# Mutating a nanobody against the toxin RelE

The target is the bacterial addiction module toxin RelE.

Target sequence: MKYEIITTNAFKKGLKTAKKRGKDLQKLTGIVETLAQDKQLSAKHKDHALTGNYANTRECHIEPDWLLIYERIEDQLVLILLNTGSHSDLF

Starting nanobody sequence: DVQLVESGGGLVQAGGSLRLSCAASGFTFSRSVMYWGRQAPGKGREWVSDITPLARYIYYASSVKGRFTISRDNAKNTLYLQMNNLKPEDTALYYCVKLGYWDRPEDEVWGQGTQVTVSS

Backbone model:
Amino acid sequence: MKYEIITTNAFKKGLKTAKKRGKDLQKLTGIVETLAQDKQLSAKHKDHALTGNYANTRECHIEPDWLLIYERIEDQLVLILLNTGSHSDLF
Amino acid sequence: DVQLVESGGGLVQAGGSLRLSCAASGFTFSRSVMYWGRQAPGKGREWVSDITPLARYIYYASSVKGRFTISRDNAKNTLYLQMNNLKPEDTALYYCVKLGYWDRPEDEVWGQGTQVTVSS
């Protein structure tokens, strides 16, 4: 992996909720591995930059209503998993 | 060896302020997600606040939002928690925590804690 992967407590809580909802965590793992290898996600994941106060963070869709919020710090080779959940959970 | 040493706790009257510090060593502090946790007497551990390596993303528990401010000084390898308008329910042992990597959760490290006691 090109990037080391770090989580926040918000992400850990969101992951626990996703697990309780029966989400397929292998979908999340696949996306995280793609991002950690500095590879582009396929278009279906709708990967895009967030704006405003969240500059340098990105959002992608694991499923249509299951999001991953992340930050990649290129000069430190760190991928930070900031949060995960439905639109209602996160916004 | 990773070491986290908290300081700045003490006894303070309600409405008062304290600033906690955590001196970090033995790892690359500037690449780490750090957080403050606390444990009140007779209660479980409570997450208080997270801060990302570049401080671009900061989270607070609802019970402290607007009163507590987390910050970091990467040049000094130090994590801070400014606590204002303290309430008796903020009484707890406060812990500095280094979060582990996703594939190595055992790298998470907790400090020894610093006691904060708020009298009414």
């Amino acid at each position: 992996m090109k990037y080391e992967i770090i989580t926040t407590n918000a992400f850990k809580k969101g992951l626990k909720t996703a697990k309780k909802r029966g989400k397929d965590l292998q979908k999340l793992t696949g996306i995280v591995e793609t991002l950690a290898q500095d590879k582009q996600l396929s278009a279906k994941h709708k990967d895009h930059a967030l704006t405003g106060n969240y500059a340098n963070t990105r959002e992608c869709h694991i499923e249509p209503d299951w999001l991953l919020i992340y930050e990649r710090i290129e000069d430190q080779l760190v991928l930070i998993l900031l949060n995960t959940g439905s639109h209602s959970d996160l916004f | 060896d990773v070491q986290l040493v908290e300081s700045g706790g003490g006894l303070v009257q309600a409405g008062g302020s304290l600033r906690l510090s955590c001196a970090a060593s033995g790892f690359t502090f500037s690449r780490s997600v750090m957080y403050w946790g606390r444990q009140a007497p007779g209660k479980g551990r409570e997450w208080v606040s997270d801060i990302t390596p570049l401080a671009r993303y900061i989270y607070y528990a609802s019970s402290v939002k607007g009163r507590f401010t987390i910050s970091r000084d990467n040049a000094k390898n130090t994590l801070y928690l400014q606590m204002n308008n303290l309430k008796p329910e903020d009484t707890a042992l406060y812990y500095c925590v280094k979060l582990g990597y996703w594939d190595r959760p055992e790298d998470e490290v907790w400090g020894q804690g610093t006691q904060v006691t708020v009298s009414s």

Every structure and binding outcome here is a computed prediction, and none has been measured.

## Trial 1: R31W and T52K

Q: The binder's Arg31, in CDR1, hydrogen-bonds to the backbone of RelE's Gln76 and touches Val78. Its Thr52, in CDR2, rests on RelE's Ile80. True or false: R31W with T52K would favor binding.

A: False; predicted binding is far worse, so the starting design stays. No reliable pose emerges. Either larger side chain may crowd RelE's surface.

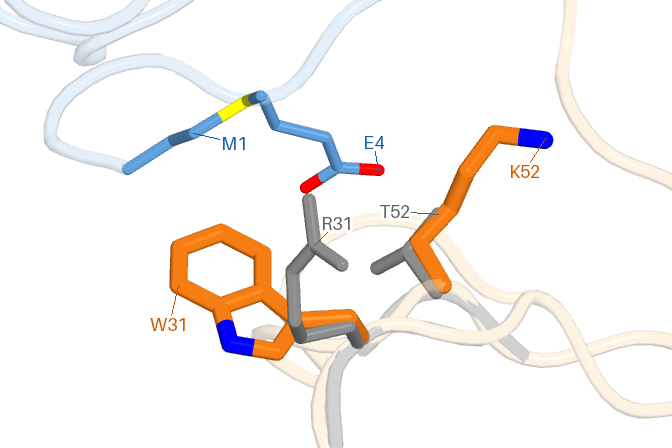
R31W and T52K near RelE's Met1 and Glu4, with the old binder laid onto the new pose, old side chains gray, new ones orange and target residues blue. These views use one predicted model apiece and draw its polar contacts as dashes; the text follows the consensus of the predictions, so the two can differ.

## Trial 2: V33I and P53D

Q: The binder's Val33 (CDR1) touches RelE's Ile6 and Thr8, and its Pro53 (CDR2) lies against RelE's Ile73 and Ile80. True or false: the V33I and P53D variant would outperform the best design so far.

A: False, it is predicted to underperform and is dropped. Its placement is uncertain, but a charged aspartate would plausibly sit poorly between two greasy isoleucines.

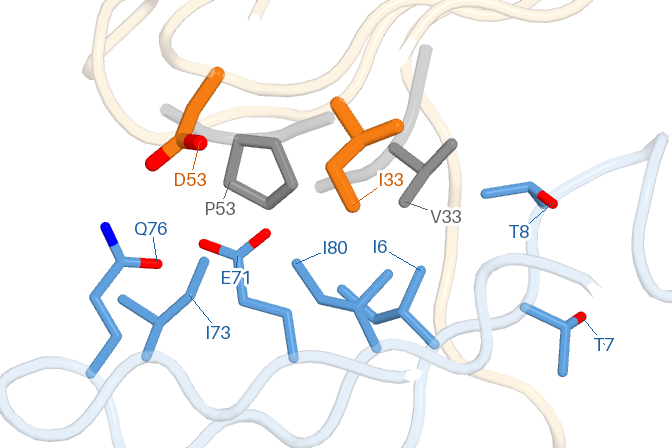
V33I and P53D with RelE's Ile6, Thr8, Ile73 and Ile80.

## Trial 3: Y59L, W102S and R104Q

Q: The binder's Tyr59 (CDR2) touches RelE's Ala10. In CDR3, Trp102 covers RelE's Ile5, Thr7 and Leu81, and Arg104 forms a salt bridge with RelE's Glu4. Is combining Y59L, W102S and R104Q harmful or helpful?

A: Very harmful, the prediction suggests, so none is kept. No dependable pose is found. Giving up two aromatic rings and a charge pair probably removes too much interface.

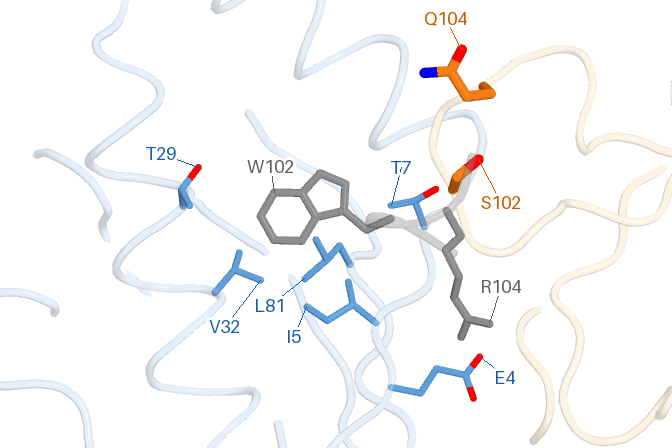
W102S and R104Q with RelE's Glu4, Ile5, Thr7 and Leu81.

## Trial 4: L54R and Y101G

Q: The binder's Leu54 (CDR2) leans on RelE's Ile73, and its Tyr101 (CDR3) on RelE's Glu4 and Ile6. Might L54R with Y101G make this a weaker binder?

A: Not weaker, just about equivalent in the prediction, so the starting design stays. Arg54 still touches Ile73 and adds a salt bridge to RelE's Asp75. Gly101 only grazes RelE's Ile5, and the binder's Trp102 loses RelE's Thr7. Gains and losses may cancel.

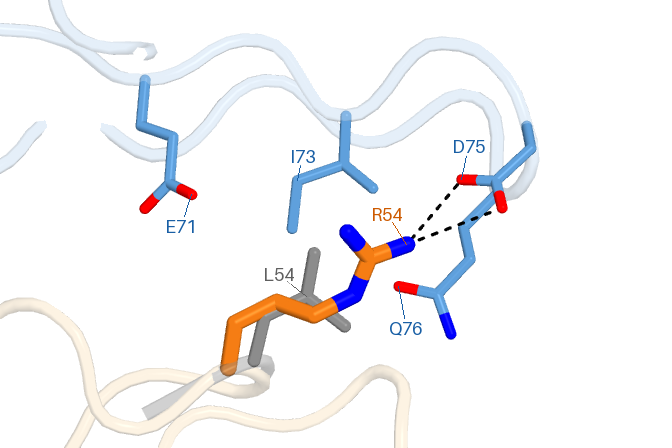
L54R with RelE's Ile73 and Asp75.

## Trial 5: L54D and R56N

Q: In CDR2, Leu54 touches RelE's Ile73, while Arg56 meets RelE's Asn56 and forms a salt bridge with Glu71. Do L54D and R56N reduce affinity?

A: No, predicted affinity seems steady, and the pair is not adopted. Asp54 keeps the Ile73 contact but sits near the like-charged Glu71, and the binder's new Asn56 hydrogen-bonds to the backbone of RelE's Ala55. The salt bridge appears replaceable.

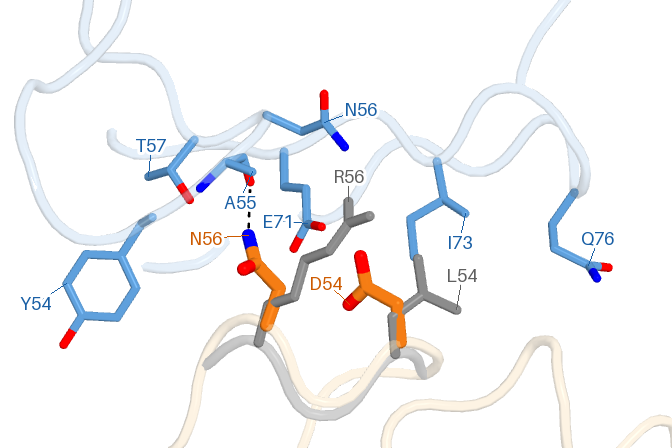
R56N and L54D with RelE's Ala55, Glu71 and Ile73.

## Trial 6: D50L, L54M and R56E

Q: In CDR2, Asp50 hydrogen-bonds to the backbone and side chain of RelE's Asn9, Leu54 touches RelE's Ile73, and Arg56 pairs with RelE's Glu71. True or false: D50L, L54M and R56E together would favor binding.

A: False; they are predicted to disfavor it strongly and are discarded. The pose is unreliable, but leucine cannot supply Asp50's hydrogen bonds, and Glu56 may repel RelE's Glu71.

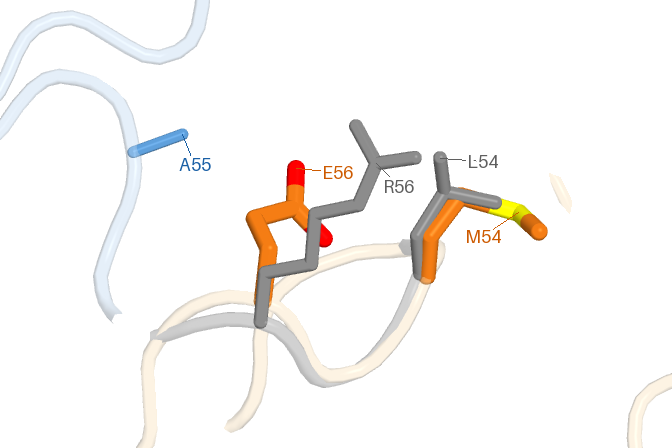
R56E and L54M near RelE's Ala55, with the old binder laid onto the new pose.

## Trial 7: Y57W and D103R

Q: The binder's Tyr57 (CDR2) sits against RelE's Tyr54 and Leu82, while its Asp103 (CDR3) has no lasting partner. True or false: the Y57W and D103R variant would outperform the best design so far.

A: True, it is predicted to bind better, and both mutations carry forward. Trp57 keeps the same neighbors, and Arg103 forms a salt bridge with RelE's Glu33. The framework's Trp47 gains contact with RelE's Lys13, though the binder's Asp50 retains only its bond to the backbone of RelE's Asn9. The broader ring, the charge reversal near a glutamate, or both could explain the gain.

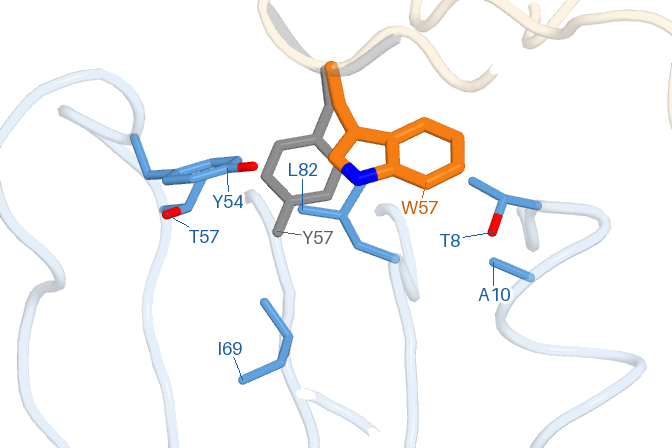
Y57W with RelE's Tyr54, Thr57 and Leu82.

## Trial 8: R31K and D50I

Q: The binder's Arg31 and Asp50 hydrogen-bond to RelE's backbone at Gln76 and Asn9, respectively. Is R31K with D50I harmful or helpful?

A: Very harmful to predicted binding, and both are dropped. The nanobody finds no convincing placement. Lysine preserves charge but not arginine's bonding geometry, and isoleucine's side chain cannot hydrogen-bond, so both anchors may be lost.

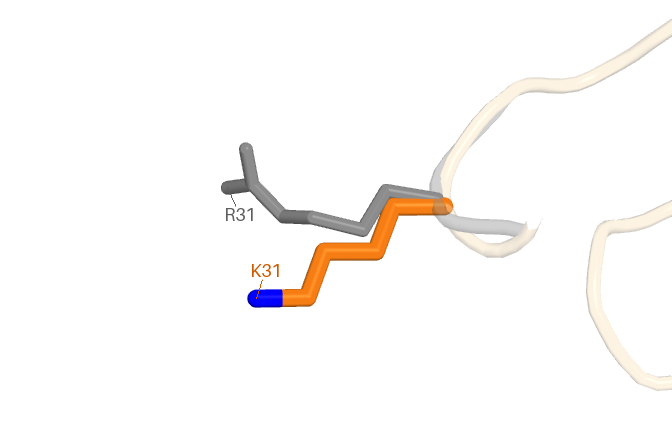
R31K, with the old binder laid onto the new pose and no RelE residue close enough to draw.

## Trial 9: V33N and W102A

Q: The binder's Val33 touches RelE's Ile6, and its Trp102 now spans RelE's Ile5, Thr7, Thr29, Val32 and Leu81. Could you tell me whether V33N with W102A weakens binding?

A: Yes, the modelled binder is weaker and is set aside. Asn33 adds a hydrogen bond to the backbone of RelE's Thr7. Ala102 keeps a backbone hydrogen bond and contact with Ile5 but reaches nothing else, and several CDR1 contacts vanish. Losing the large nonpolar ring probably outweighs the new bond.

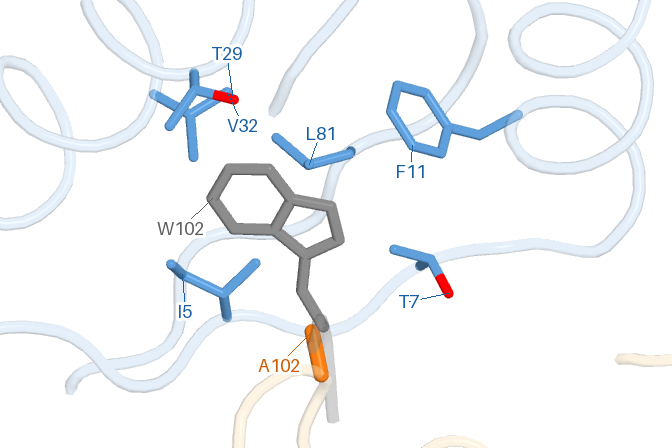
W102A with RelE's Ile5, Thr7, Val32 and Leu81.

## Trial 10: V33L and L99E

Q: The binder's Val33 rests on RelE's Ile6, and its Leu99 (CDR3) on RelE's Thr8. Do V33L and L99E reduce affinity?

A: No, predicted affinity rises sharply, making this the best design so far. Leu33 now touches Thr8, and Glu99 forms a salt bridge with RelE's Lys12, replacing the one from the binder's Glu108. The binder's Pro53 gains RelE's Ile6, while its Tyr35 and Trp47 shed contacts. Leucine may fill the space by Thr8 while position 99 takes a polar role, though neither mutation is tested alone.

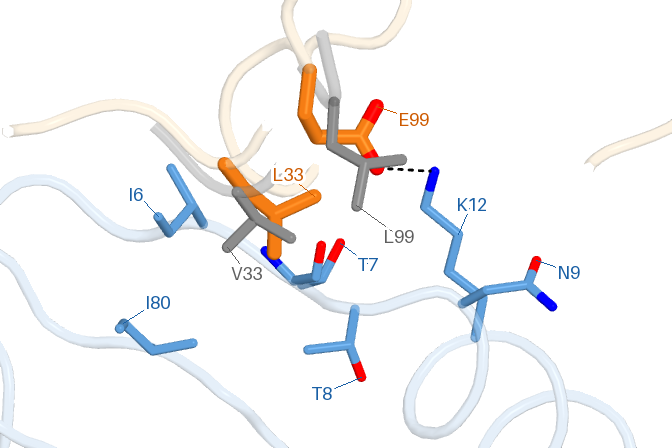
V33L and L99E with RelE's Ile6, Thr8 and Lys12.

## Trial 11: S32Y, E99Q and R103H

Q: The binder's Ser32 (CDR1) brushes RelE's Ile6, its Glu99 pairs with RelE's Lys12, and its Arg103 now only skims RelE's Thr29 and Glu33. True or false: S32Y, E99Q and R103H together would favor binding.

A: True. Predicted binding improves, and all three are kept. Gln99 trades the salt bridge for hydrogen bonds to the backbone and side chain of RelE's Thr7, and the binder's Leu33 gains RelE's Ile6, though a few other contacts fade. Tyr32 and His103 hardly reach the target. Glutamine's amide, which both donates and accepts hydrogen bonds, is one plausible contributor.

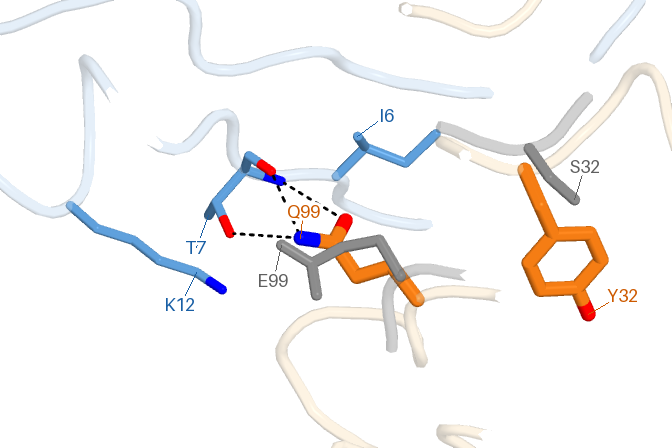
E99Q and S32Y with RelE's Ile6, Thr7 and Lys12.

## Trial 12: Y101H and W102Y

Q: The binder's Tyr101 lies on RelE's Glu4 and Ile6. Its Trp102 bonds backbone to backbone with RelE's Ile5 and also touches Thr7, Val32 and Leu81. True or false: the Y101H and W102Y variant would outperform the best design so far.

A: False, it is predicted to fall far short and is dropped. Tyr102 keeps those neighbors but loses the backbone bond, and His101 scarcely reaches Glu4. The smaller rings may seat CDR3 poorly along RelE's strand.

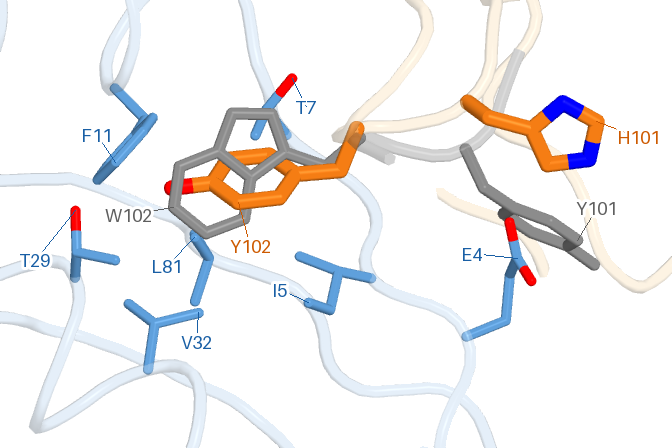
W102Y and Y101H with RelE's Glu4, Ile5, Val32 and Leu81.

## Trial 13: W57Y and Y101F

Q: The binder's Trp57 touches RelE's Tyr54, Thr57 and Leu82 and hydrogen-bonds to Glu71. Its Tyr101 covers RelE's Glu4 and Ile6. Is W57Y with Y101F harmful or helpful?

A: Neither, apparently: predicted binding is about level, and the pair is not kept. Tyr57 retains only Leu82, while Phe101 preserves both contacts, suggesting that the ring at 101 matters more than its hydroxyl. A new bond from the binder's Arg31 to the backbone of RelE's Leu77 may offset the losses.

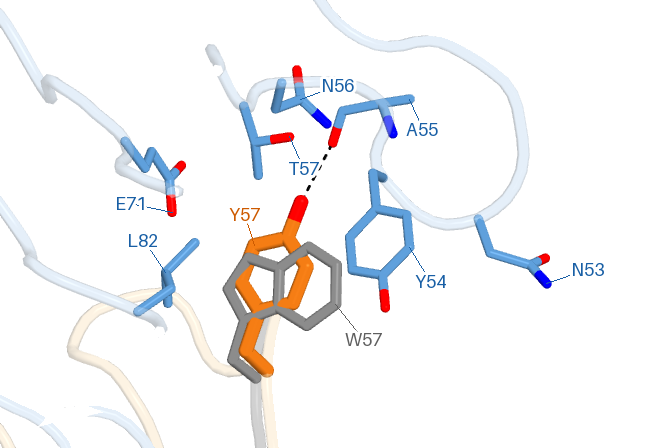
W57Y with RelE's Tyr54, Thr57, Glu71 and Leu82.

## Trial 14: T52R, L54V and Y59D

Q: In CDR2, Thr52 meets RelE's Ile80, Leu54 meets RelE's Ile73, and Tyr59 covers RelE's Thr8 and Ala10. Might T52R, L54V and Y59D make a weaker binder?

A: Yes, a far weaker one by prediction, so all are discarded. No trustworthy pose appears. Placing charges against these uncharged patches may be costly, and arginine may be too long for position 52.

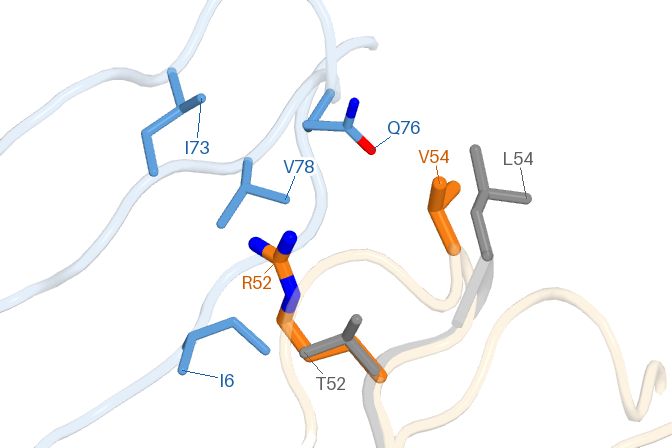
T52R and L54V near RelE's Ile6, Ile73 and Val78, with the old binder laid onto the new pose.

## Trial 15: L33V and D50P

Q: The binder's Leu33 sits on RelE's Ile6 and Thr8, and its Asp50 bonds to the backbone of RelE's Asn9. Do L33V and D50P reduce affinity?

A: Yes, computed affinity drops steeply, and neither is kept. The nanobody adopts a different pose, with Val33 touching only Ile6 and Pro50 making no stable contact. Proline removes a hydrogen bond and may distort the binder's strand, while valine has less reach than leucine.

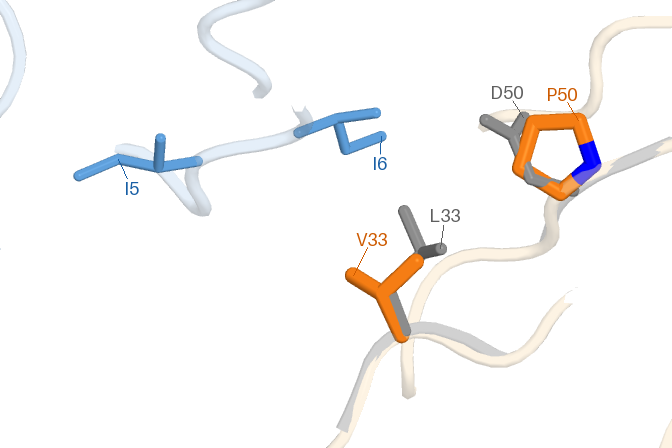
L33V and D50P near RelE's Ile5 and Ile6, with the old binder laid onto the new pose.

## Trial 16: L33I and W57Y

Q: The binder's Leu33 contacts RelE's Ile6 and Thr8, and its Trp57 meets RelE's Tyr54, Thr57, Glu71 and Leu82. True or false: L33I with W57Y would favor binding.

A: False; predicted binding is far worse, and the pair is dropped. Ile33 touches RelE's Ile6, Thr7 and Thr8, Tyr57 keeps only Leu82, and the binder's Gln99 loses its bond to Thr7's side chain. Trial 13 tolerates those same losses, so the contacts don't explain the drop. Isoleucine, branched close to the backbone, may fit poorly here.

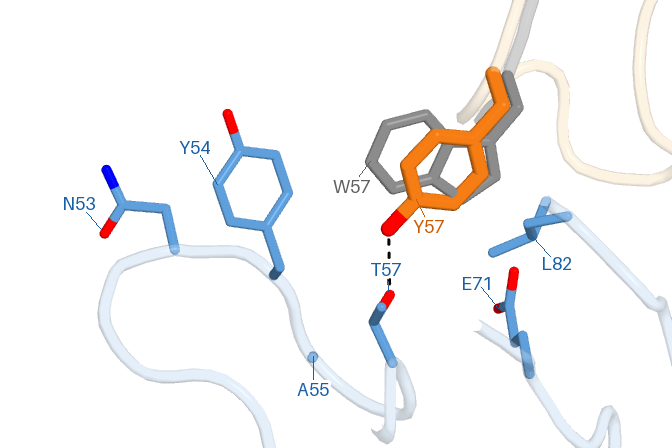
W57Y with RelE's Tyr54, Glu71 and Leu82.

## Trial 17: T52Y and H103Y

Q: The binder's Thr52 rests on RelE's Ile80, and its His103 grazes RelE's Ile5 and Glu33. True or false: the T52Y and H103Y variant would outperform the best design so far.

A: False, it is expected to bind far worse and is not kept. Its pose is unresolved. As with lysine and arginine, a bulky residue at 52 may simply lack room.

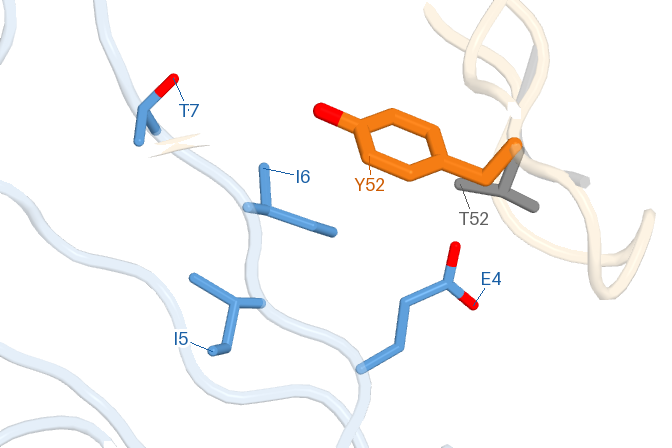
T52Y near RelE's Glu4 to Thr7, with the old binder laid onto the new pose.

## The final design: S32Y, V33L, Y57W, L99Q and D103H

The overall best design comes from trial 11. It is predicted to bind far better than the start, with a confidently modelled interface.

Final sequence: DVQLVESGGGLVQAGGSLRLSCAASGFTFSRYLMYWGRQAPGKGREWVSDITPLARWIYYASSVKGRFTISRDNAKNTLYLQMNNLKPEDTALYYCVKQGYWHRPEDEVWGQGTQVTVSS

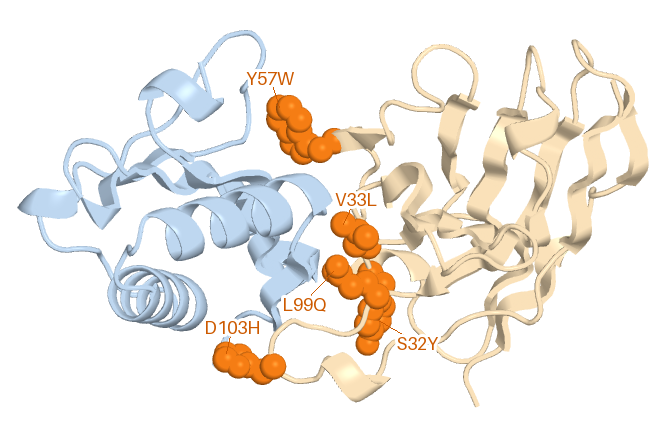
The final complex, with RelE pale blue, the binder pale orange and side chains that differ from the start as orange spheres.

## What RelE wants from a binder

The predictions favor a binder that grips RelE from Glu4 to Asn9. In CDR3, that means tryptophan at 102, bonded to the backbone of RelE's Ile5 and reaching its Val32 and Leu81, beside tyrosine or phenylalanine at 101. They also favor leucine at binder position 33 over RelE's Ile6 and Thr8, a polar residue at 99, especially glutamine facing RelE's Thr7, and aspartate at 50 for the backbone of RelE's Asn9.

Around that core, the favored designs keep the binder's compact Thr52 and Pro53 against RelE's Ile80, its Arg31 bonded to RelE's Gln76, and aromatic rings at 57 and 59. Binder positions 54 and 56 seem more forgiving, and an added salt bridge does not guarantee a predicted gain.

The predictions disfavor bulk at binder position 52, charge at 53, nonpolar residues at 50, isoleucine at 33 and smaller replacements for Trp102. Every trial combines mutations, so each of these single-position preferences remains an inference.